The starting design is a nanobody modelled against a rhodanese-related sulfurtransferase from Owenweeksia hongkongensis.

Target sequence: MFRLTKNKITLKIYNMKKLVYLMFPMLVFMASCGAQSTGDKDVTVAEAREMIKDDKVVIIDVRTPEEYEKGHLEGATLINFFGDDFDQKIAELPKDQEYLVYCHSGNRSGKAVKKMEEAGFTNTHNMTGGWSSWSAEVESKK

Starting nanobody: QVQLQESGGGLVQAGGSLRLSCAASGNILSNSDVGWYRQAPGKEREFVAAIYSGGDTFYADSVKGRFTISRDNAKNTVYLQMNSLKPEDTAVYYCASFDDGYWGQGTQVTVSS

This is the structural model for those sequences.
């Protein structure tokens, strides 16, 4: 009952305003981003490449250590989504920093971004297509 | 709650083969990232192989060339074909859905010399 009157009203107003603003510009981008985008904060590999030119964007790889060792985005910090310490490691991060979060295909990182948002992070982005699309683009750019 | 169930374990002589299966009561293995892990007595659980939603695969160095992971989406089942087995492969083998964080109960593989 107390949760409904306080948190739901505040969350509802915040989400509605953000959704309206993001939907206007995102409508222009939806044809270019594909049909599978479900979050306002998703980015493509192309958008991620532009984002990481800014040295202030922190790159989070949420794959397993074995995946990371075989290849990862330069400068990425590994925080294994299946690790027992995932929630602890996320809690240690500054919540108002800009993050680019990825895994192999985008599924684990989508869930990781949702957990981060629930923990109060305000500027997180799931890279759709993940390492699979990133590494395929590198190979195609001989 | 959905359960993952491994099968196909057993006792086999070194050099032999086994095929493990991982099945689920729902469609959670279809089009998801799925992995196999193993745990020998007194050791930490270690990664073995993964198959991704796009069909590409990834193997630990210790099993590369001997093990093959595959998936049948129609049967909602992931397989681990294990060839040229060594005593060092003796462990409980677990499947996991990376997307949903579910683990199976494990199946014992024992490779005798």
């Amino acid at each position: 009952m107390f949760r409904l009157t306080k948190n739901k009203i505040t969350l509802k107003i915040y989400n509605m305003k953000k959704l309206v603003y993001l939907m206007f510009p995102m409508l222009v981008f939806m044809a270019s981003c594909g049909a599978q985008s479900t979050g306002d904060k998703d980015v493509t590999v192309a958008e991620a490449r532009e984002m990481i030119k800014d040295d202030k964007v922190v790159i989070i790889d949420v794959r397993t250590p074995e995946e990371y060792e075989k290849g990862h985005l330069e400068g990425a910090t590994l925080i294994n989504f299946f690790g027992d310490d995932f929630d602890q490691k996320i809690a240690e991060l500054p919540k108002d920093q800009e993050y680019l979060v990825y895994c192999h295909s985008g599924n684990r990182s989508g869930k990781a971004v949702k957990k981060m948002e629930e923990a109060g992070f305000t500027n997180t982005h799931n890279m759709t297509g993940g390492w699979s699309s990133w590494s395929a683009e590198v190979e195609s750019k001989k | 709650q959905v359960q993952l169930q491994e099968s196909g374990g057993g006792l086999v002589q070194a050099g032999g083969s086994l095929r493990l299966s991982c099945a689920a009561s729902g469609n959670i293995l279809s089009n998801s990232d799925v992995g196999w892990y193993r745990q020998a007595p007194g050791k930490e659980r270690e990664f073995v192989a993964a198959i991704y939603s796009g069909g590409d695969t990834f193997y630990a160095d210790s099993v590369k060339g001997r093990f093959t992971i595959s998936r049948d989406n129609a049967k909602n089942t992931v397989y681990l074909q294990m060839n040229s087995l060594k005593p060092e492969d003796t462990a409980v083998y677990y499947c996991a859905s990376f997307d949903d964080g579910y683990w199976g109960q494990g199946t014992q593989v024992t490779v005798s010399s």

Residues are numbered sequentially along each chain, not by an antibody scheme. All structures and binding outcomes here are computational estimates, and none has been measured.

In CDR1, the nanobody's D33 hydrogen-bonds to target S105 and forms a salt bridge with R108. In CDR2, Y52 hydrogen-bonds to target E67 and packs against E67 and H104, D56 hydrogen-bonds to H104, and F58 lies across the helical residues E66, E67 and K70. From the framework, F47 rests on target E66, while K64 sits near the similarly charged target K70. In CDR3, F98 packs against target F82 and R108, D99 hydrogen-bonds to N107 and, through its backbone, to K111, and D100 forms a salt bridge with K111.

Every swap is in the nanobody. Each variant is made from, and compared with, the parent sequence, meaning the best design up to that point.

How does predicted affinity change with F58R, in CDR2?

Result: Predicted affinity falls. The phenylalanine covers target E66, E67 and K70, whereas arginine packs only against K70 and puts one positive charge beside another. Elsewhere, nanobody N31 and S53 gain hydrogen bonds to target N107 and S105, but F98 loses contact with target F82. Reduced packing and charge repulsion probably outweigh the new bonds. The parent sequence stays.

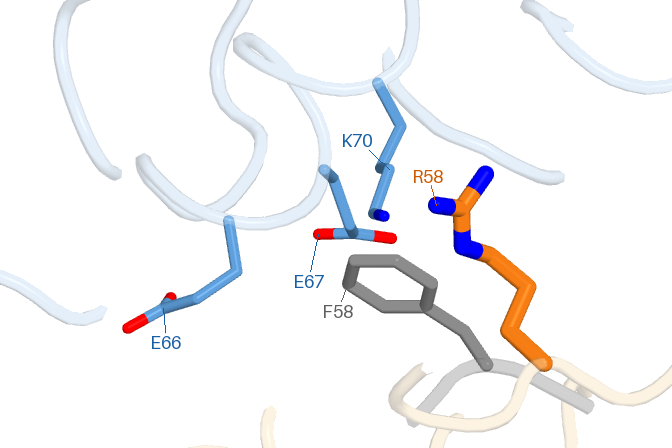
F58R beside target E66, E67 and K70, with the old side chain in gray, the new one in orange and target residues in blue. Only one of the repeated predictions is pictured each time, with dashes for its possible hydrogen bonds; the description keeps to bonds found in a majority of the models.

Does the variant with Y52T in CDR2 and G101L in CDR3 show enhanced predicted affinity over the parent sequence?

Result: No, predicted affinity is greatly diminished. The variant cannot be placed reliably on the target, so its contacts are unknown. Threonine is probably too short to replace the tyrosine's contacts with target E67 and H104, while leucine adds bulk where glycine only grazes target F82. Either swap could be responsible, and neither is kept.

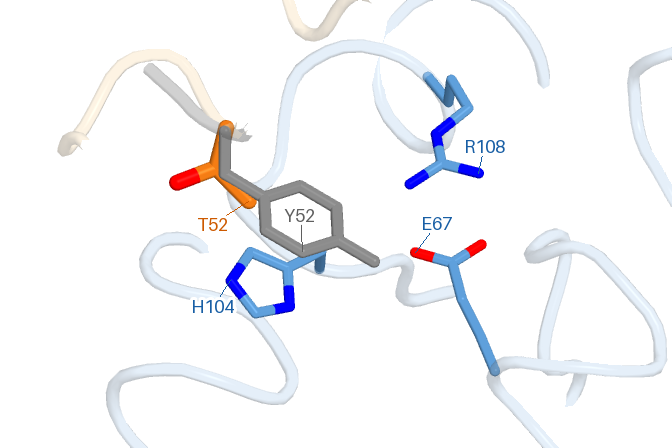
Y52T, laid onto the parent's pose, with target E67, H104 and R108.

Is predicted binding weaker or stronger with Y52F and F58I, both in CDR2?

Result: Weaker, in the prediction. F52 still packs against target E67 and H104, but without a hydroxyl it cannot hydrogen-bond to E67. The smaller, branched I58 keeps contact with target E67 and K70 but no longer packs against E66. Both losses are plausible causes, and the pair is dropped.

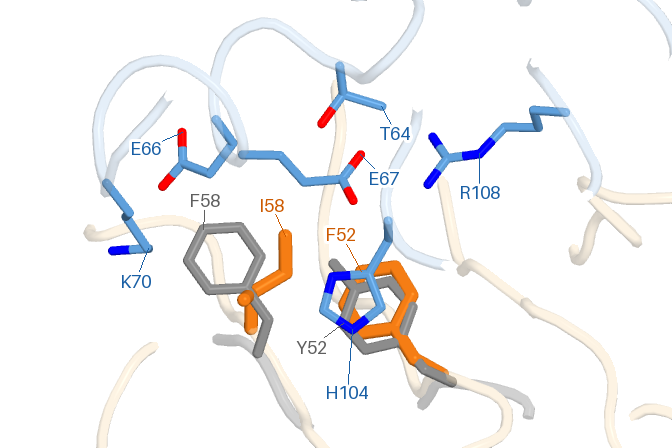
F58I and Y52F with target T64, E66, E67, K70, H104 and R108.

Say we put S53H into CDR2 and G101K into CDR3. Gain, loss or no real change in predicted binding?

Result: A predicted gain. Like the serine before it, H53 only brushes the target, near S105 and now also N107. Position 101 changes more. Where glycine hardly meets target F82, lysine packs against F81 and F82 and hydrogen-bonds to the backbone of F81, despite the nearby positive charge of target K115. Framework Y37 also settles against target F82.

Lysine seems suited to this loop because its hydrocarbon stem can lie against aromatic rings while its tip donates a hydrogen bond. The swaps arrive together, however, so the credit cannot be divided. Both enter the parent sequence.

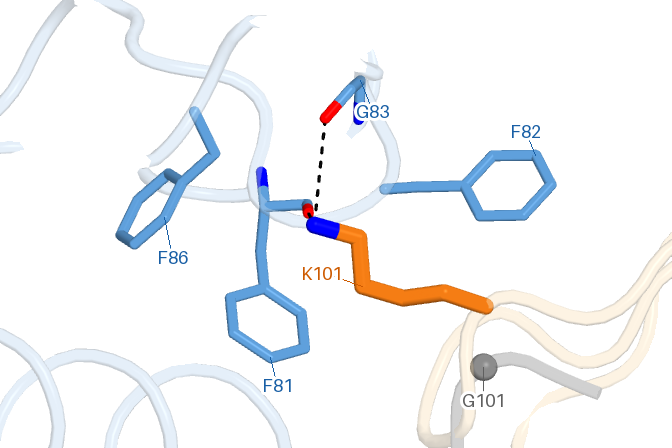
G101K with target F81, F82, G83 and F86.

Is the variant with D99S and K101R, both in CDR3, predicted to bind less well than the parent sequence?

Result: No, it is predicted to bind about as well. S99 keeps the backbone hydrogen bond to target K111 and makes one to N107, which D99 lacks in the current parent. R101 behaves like lysine, packing against target F81 and F82 and bonding to the F81 backbone near K115. Arginine's similar length and charge may explain the tie. The parent keeps D99 and K101.

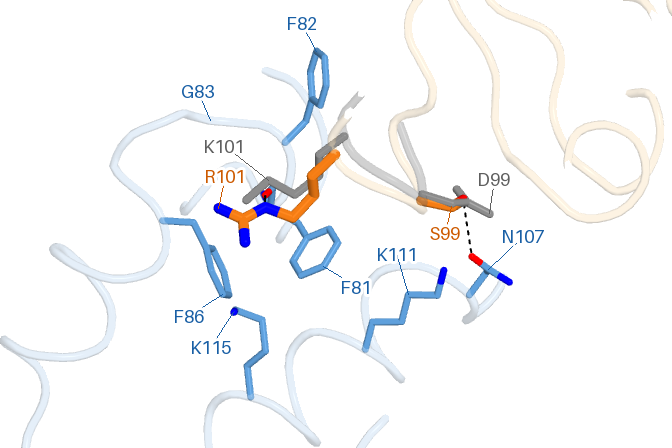
K101R and D99S with target F81, F82, G83, F86, N107, K111 and K115.

With F58E in CDR2 and A96V in CDR3, would the nanobody be expected to lose grip on the target?

Result: Yes, its predicted grip loosens sharply. Nanobody V96 packs against target F82 just as alanine does, but E58 gives up the ring's packing and only skims target E67 and K70. New hydrogen bonds, from nanobody D56 to target S132 and from the Y59 backbone to target K70, do not compensate. Lost packing and an acid placed near the target's glutamates are likely causes, though valine may contribute. Both swaps are discarded.

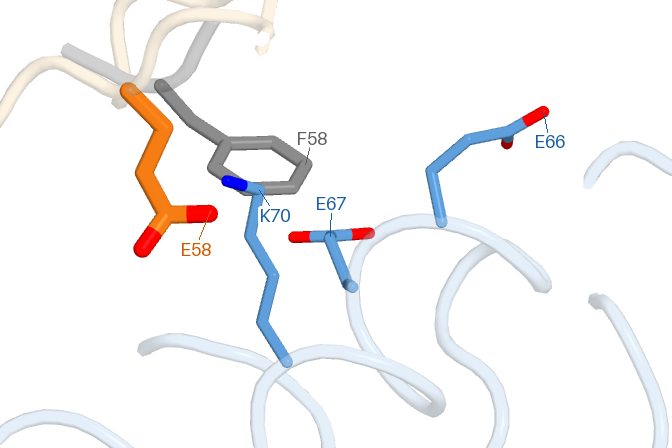
F58E with target E66, E67 and K70.

What happens to predicted affinity with N31T, in CDR1?

Result: Predicted affinity holds steady. Asparagine and threonine are both small and polar, and each makes only glancing contact with target N107. There seems to be little at stake in this exchange, and N31 remains.

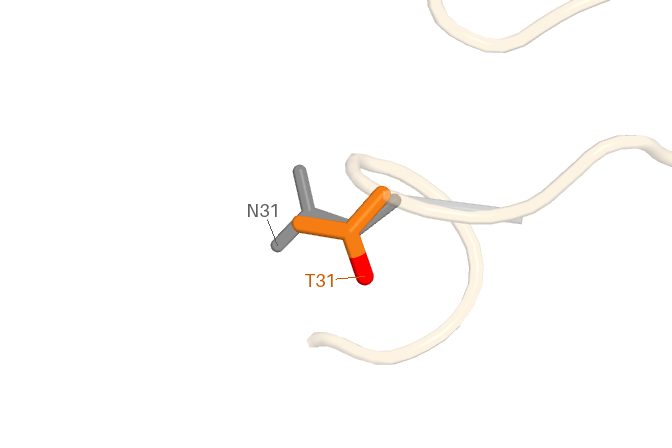
N31T, with no target residue close enough to be drawn.

Do F58M in CDR2 and D100Y in CDR3 together enhance predicted affinity over the parent sequence?

Result: Yes, predicted affinity is enhanced. Methionine, flexible and uncharged, covers target E66, E67 and K70 as phenylalanine does. Y100 gives up the aspartate's salt bridge and hardly touches target K111. Nanobody D56 gains packing against target H104, while Y37 loses contact with target F82 and D99 loses its backbone bond to target K111.

These contacts do not explain the improvement, and neither swap is tested alone. They do suggest that the salt bridge to target K111 is dispensable. Both swaps are carried forward.

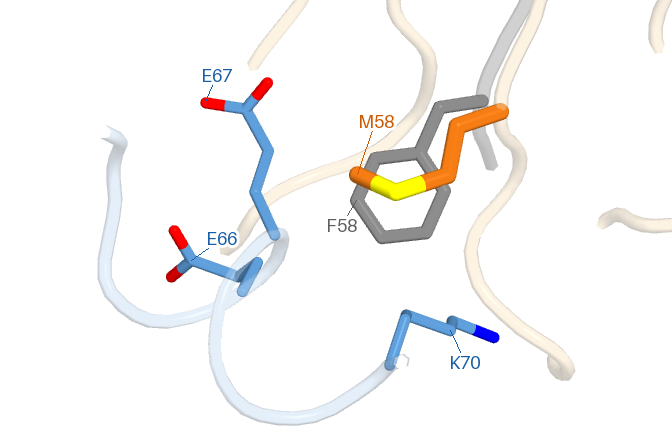
F58M with target E66, E67 and K70.

Weaker or stronger in the prediction: the nanobody with F98W, in CDR3?

Result: Predicted binding is stronger. Tryptophan keeps the phenylalanine's packing against target T64, F82 and R108 and extends it to E67, and nanobody Y37 returns to target F82. Some contacts go: nanobody D56 stops packing against target H104, D61 loses a salt bridge with target K70, and D99 loses a hydrogen bond to target N107. The larger ring probably fills this space well enough to outweigh them. W98 joins the parent sequence.

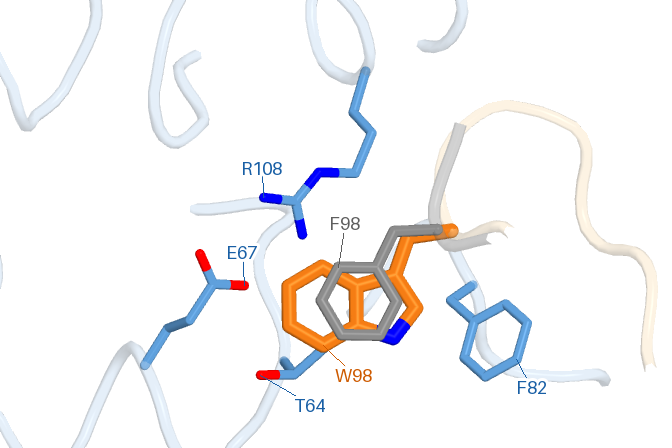
F98W with target T64, E67, F82 and R108.

Suppose we make Y52N in CDR2. Is the prediction a gain, a loss or no real change in binding?

Result: A large predicted loss. No dependable pose emerges, so new contacts cannot be described. Asparagine can form hydrogen bonds, but it lacks the reach and the ring with which tyrosine engages target E67 and H104. As the only swap here, it points to Y52 as an anchor. The tyrosine stays.

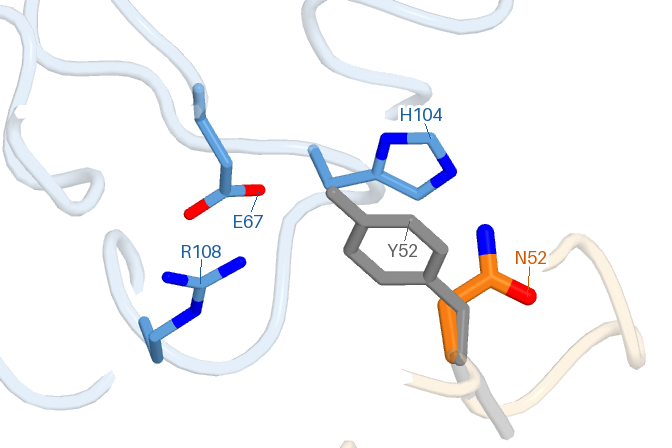
Y52N, laid onto the parent's pose, with target E67, H104 and R108.

Is the D99N variant, altered in CDR3, expected to bind less well than the parent sequence?

Result: No, predicted binding is much the same. In this parent, D99 makes only light contact with target F81, N107, R108 and K111. Asparagine removes the charge and hydrogen-bonds to target N107, with no clear benefit. Together with the earlier serine, this suggests that position 99 accepts various small polar side chains. D99 is retained.

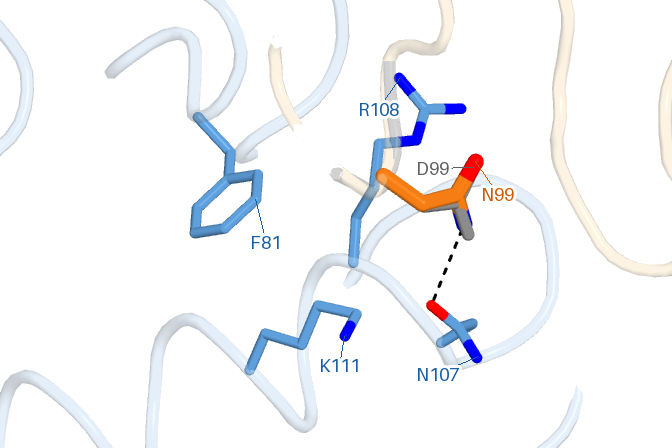
D99N with target F81, N107, R108 and K111.

If S97N and Y100K were made in CDR3, would the predicted grip on the target loosen?

Result: No, the predicted grip stays about the same. Position 97 only grazes target F82 with either side chain. K100 replaces a marginal contact with target K111 by bringing a like charge close to it. Meanwhile, nanobody D61 regains its salt bridge with target K70, and Y37 loses contact with target F82. Flexible lysines may be able to keep their charges apart, or the effects may cancel. Neither swap is adopted.

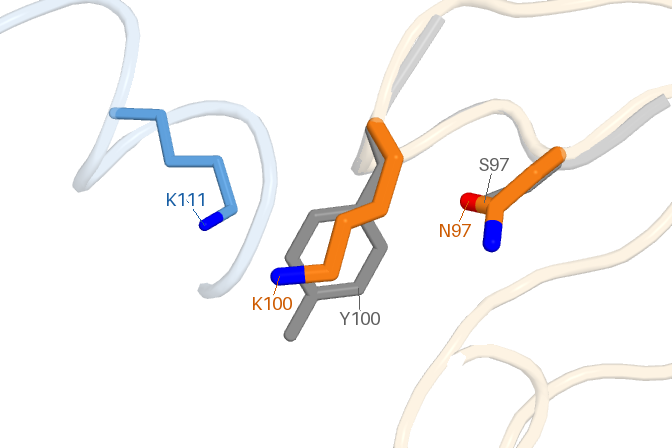
Y100K and S97N with target K111.

How does predicted affinity respond to Y52H, in CDR2?

Result: Predicted affinity falls steeply, and the modelled placement is too uncertain to read contacts from. Histidine is aromatic and can hydrogen-bond, but it is shorter than tyrosine. It probably cannot both bond to target E67 and cover H104. The parent sequence is unchanged.

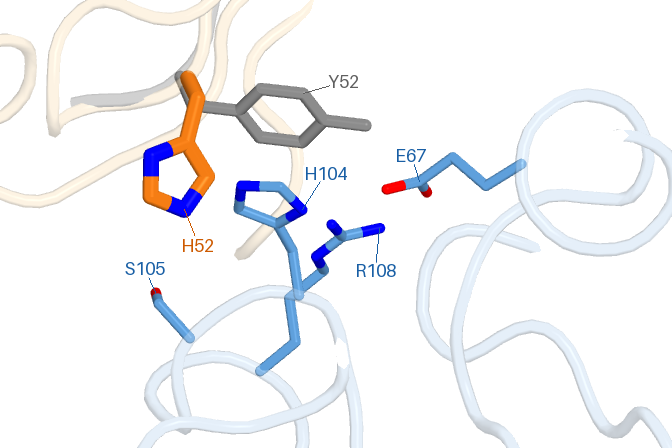
Y52H, laid onto the parent's pose, with target E67, H104, S105 and R108.

Does K101W, in CDR3, enhance predicted affinity relative to the parent sequence?

Result: No, predicted affinity is much diminished. In this parent, lysine packs against target F81 and F82 and hydrogen-bonds to the backbones of F81 and G83. Tryptophan keeps the F81 bond, extends the packing to target F86 and K115, and removes the like charge near K115, but it loses the G83 bond.

The wider contact makes so large a drop hard to explain. Perhaps this loop prefers a slender, positively charged hydrogen-bond donor, which would also fit the variant carrying arginine. K101 stays.

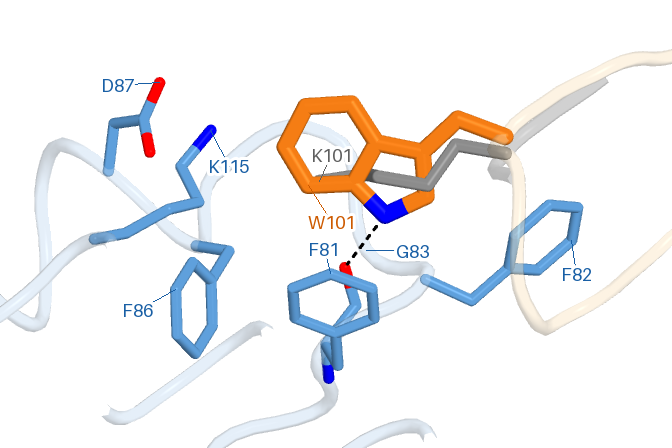
K101W with target F81, F82, G83, F86, D87 and K115.

With M58D in CDR2, is predicted binding weaker or stronger?

Result: It is predicted to be weaker. Aspartate trades methionine's packing against target E67 and K70 for a salt bridge with K70. Nanobody H53 and D56 gain packing against target S105 and H104, and the Y59 backbone bonds to target K70, while Y37 loses contact with target F82. A salt bridge so close to the target's glutamates apparently cannot repay the lost packing, in keeping with the other charged residues tried here. M58 is kept.

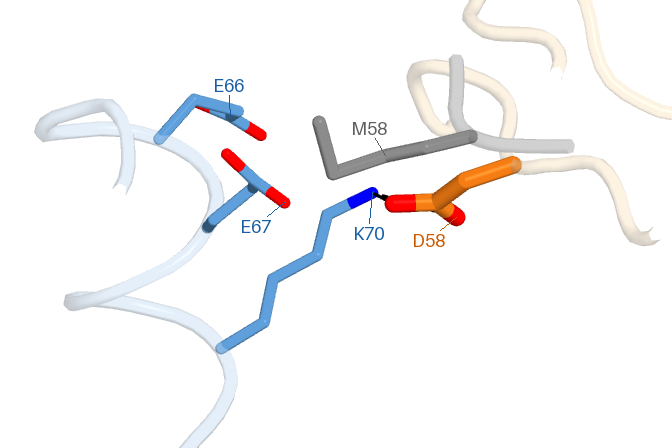
M58D with target E66, E67 and K70.

The best design overall carries S53H, F58M, F98W, D100Y and G101K. It is predicted to bind far better than the starting nanobody, and its interface is modelled with confidence.

Final nanobody: QVQLQESGGGLVQAGGSLRLSCAASGNILSNSDVGWYRQAPGKEREFVAAIYHGGDTMYADSVKGRFTISRDNAKNTVYLQMNSLKPEDTAVYYCASWDYKYWGQGTQVTVSS

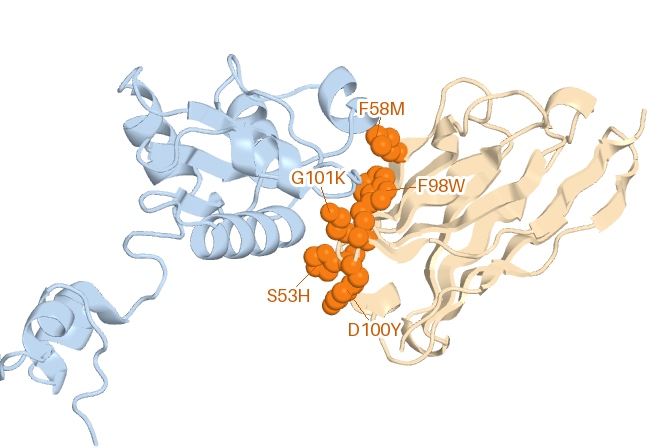
The whole final complex, with the target in pale blue, the nanobody in pale orange and the side chains that differ from the start as orange spheres.

For this target, the predictions favor an interface carried by nanobody positions 52, 58, 98 and 101. Position 52 wants tyrosine, which packs against target E67 and H104 and hydrogen-bonds to E67. Position 58 wants a sizeable uncharged side chain, methionine or phenylalanine, lying across the helix at target E67 and K70. Position 98 does best with tryptophan, spanning target T64, E67, F82 and R108. Position 101 suits lysine, and probably arginine, running along target F81 and F82 to bond with the loop's backbone.

Around these, nanobody Y37, A96 and W103 pack against target F82, F47 rests on target E66, D33 pairs with target R108, and D56 bonds to target H104. Positions 31, 97, 99 and 100 appear tolerant of the swaps tried. The predictions argue against smaller residues at 52, either charge at 58 and tryptophan at 101, and against giving up good packing merely to gain a salt bridge.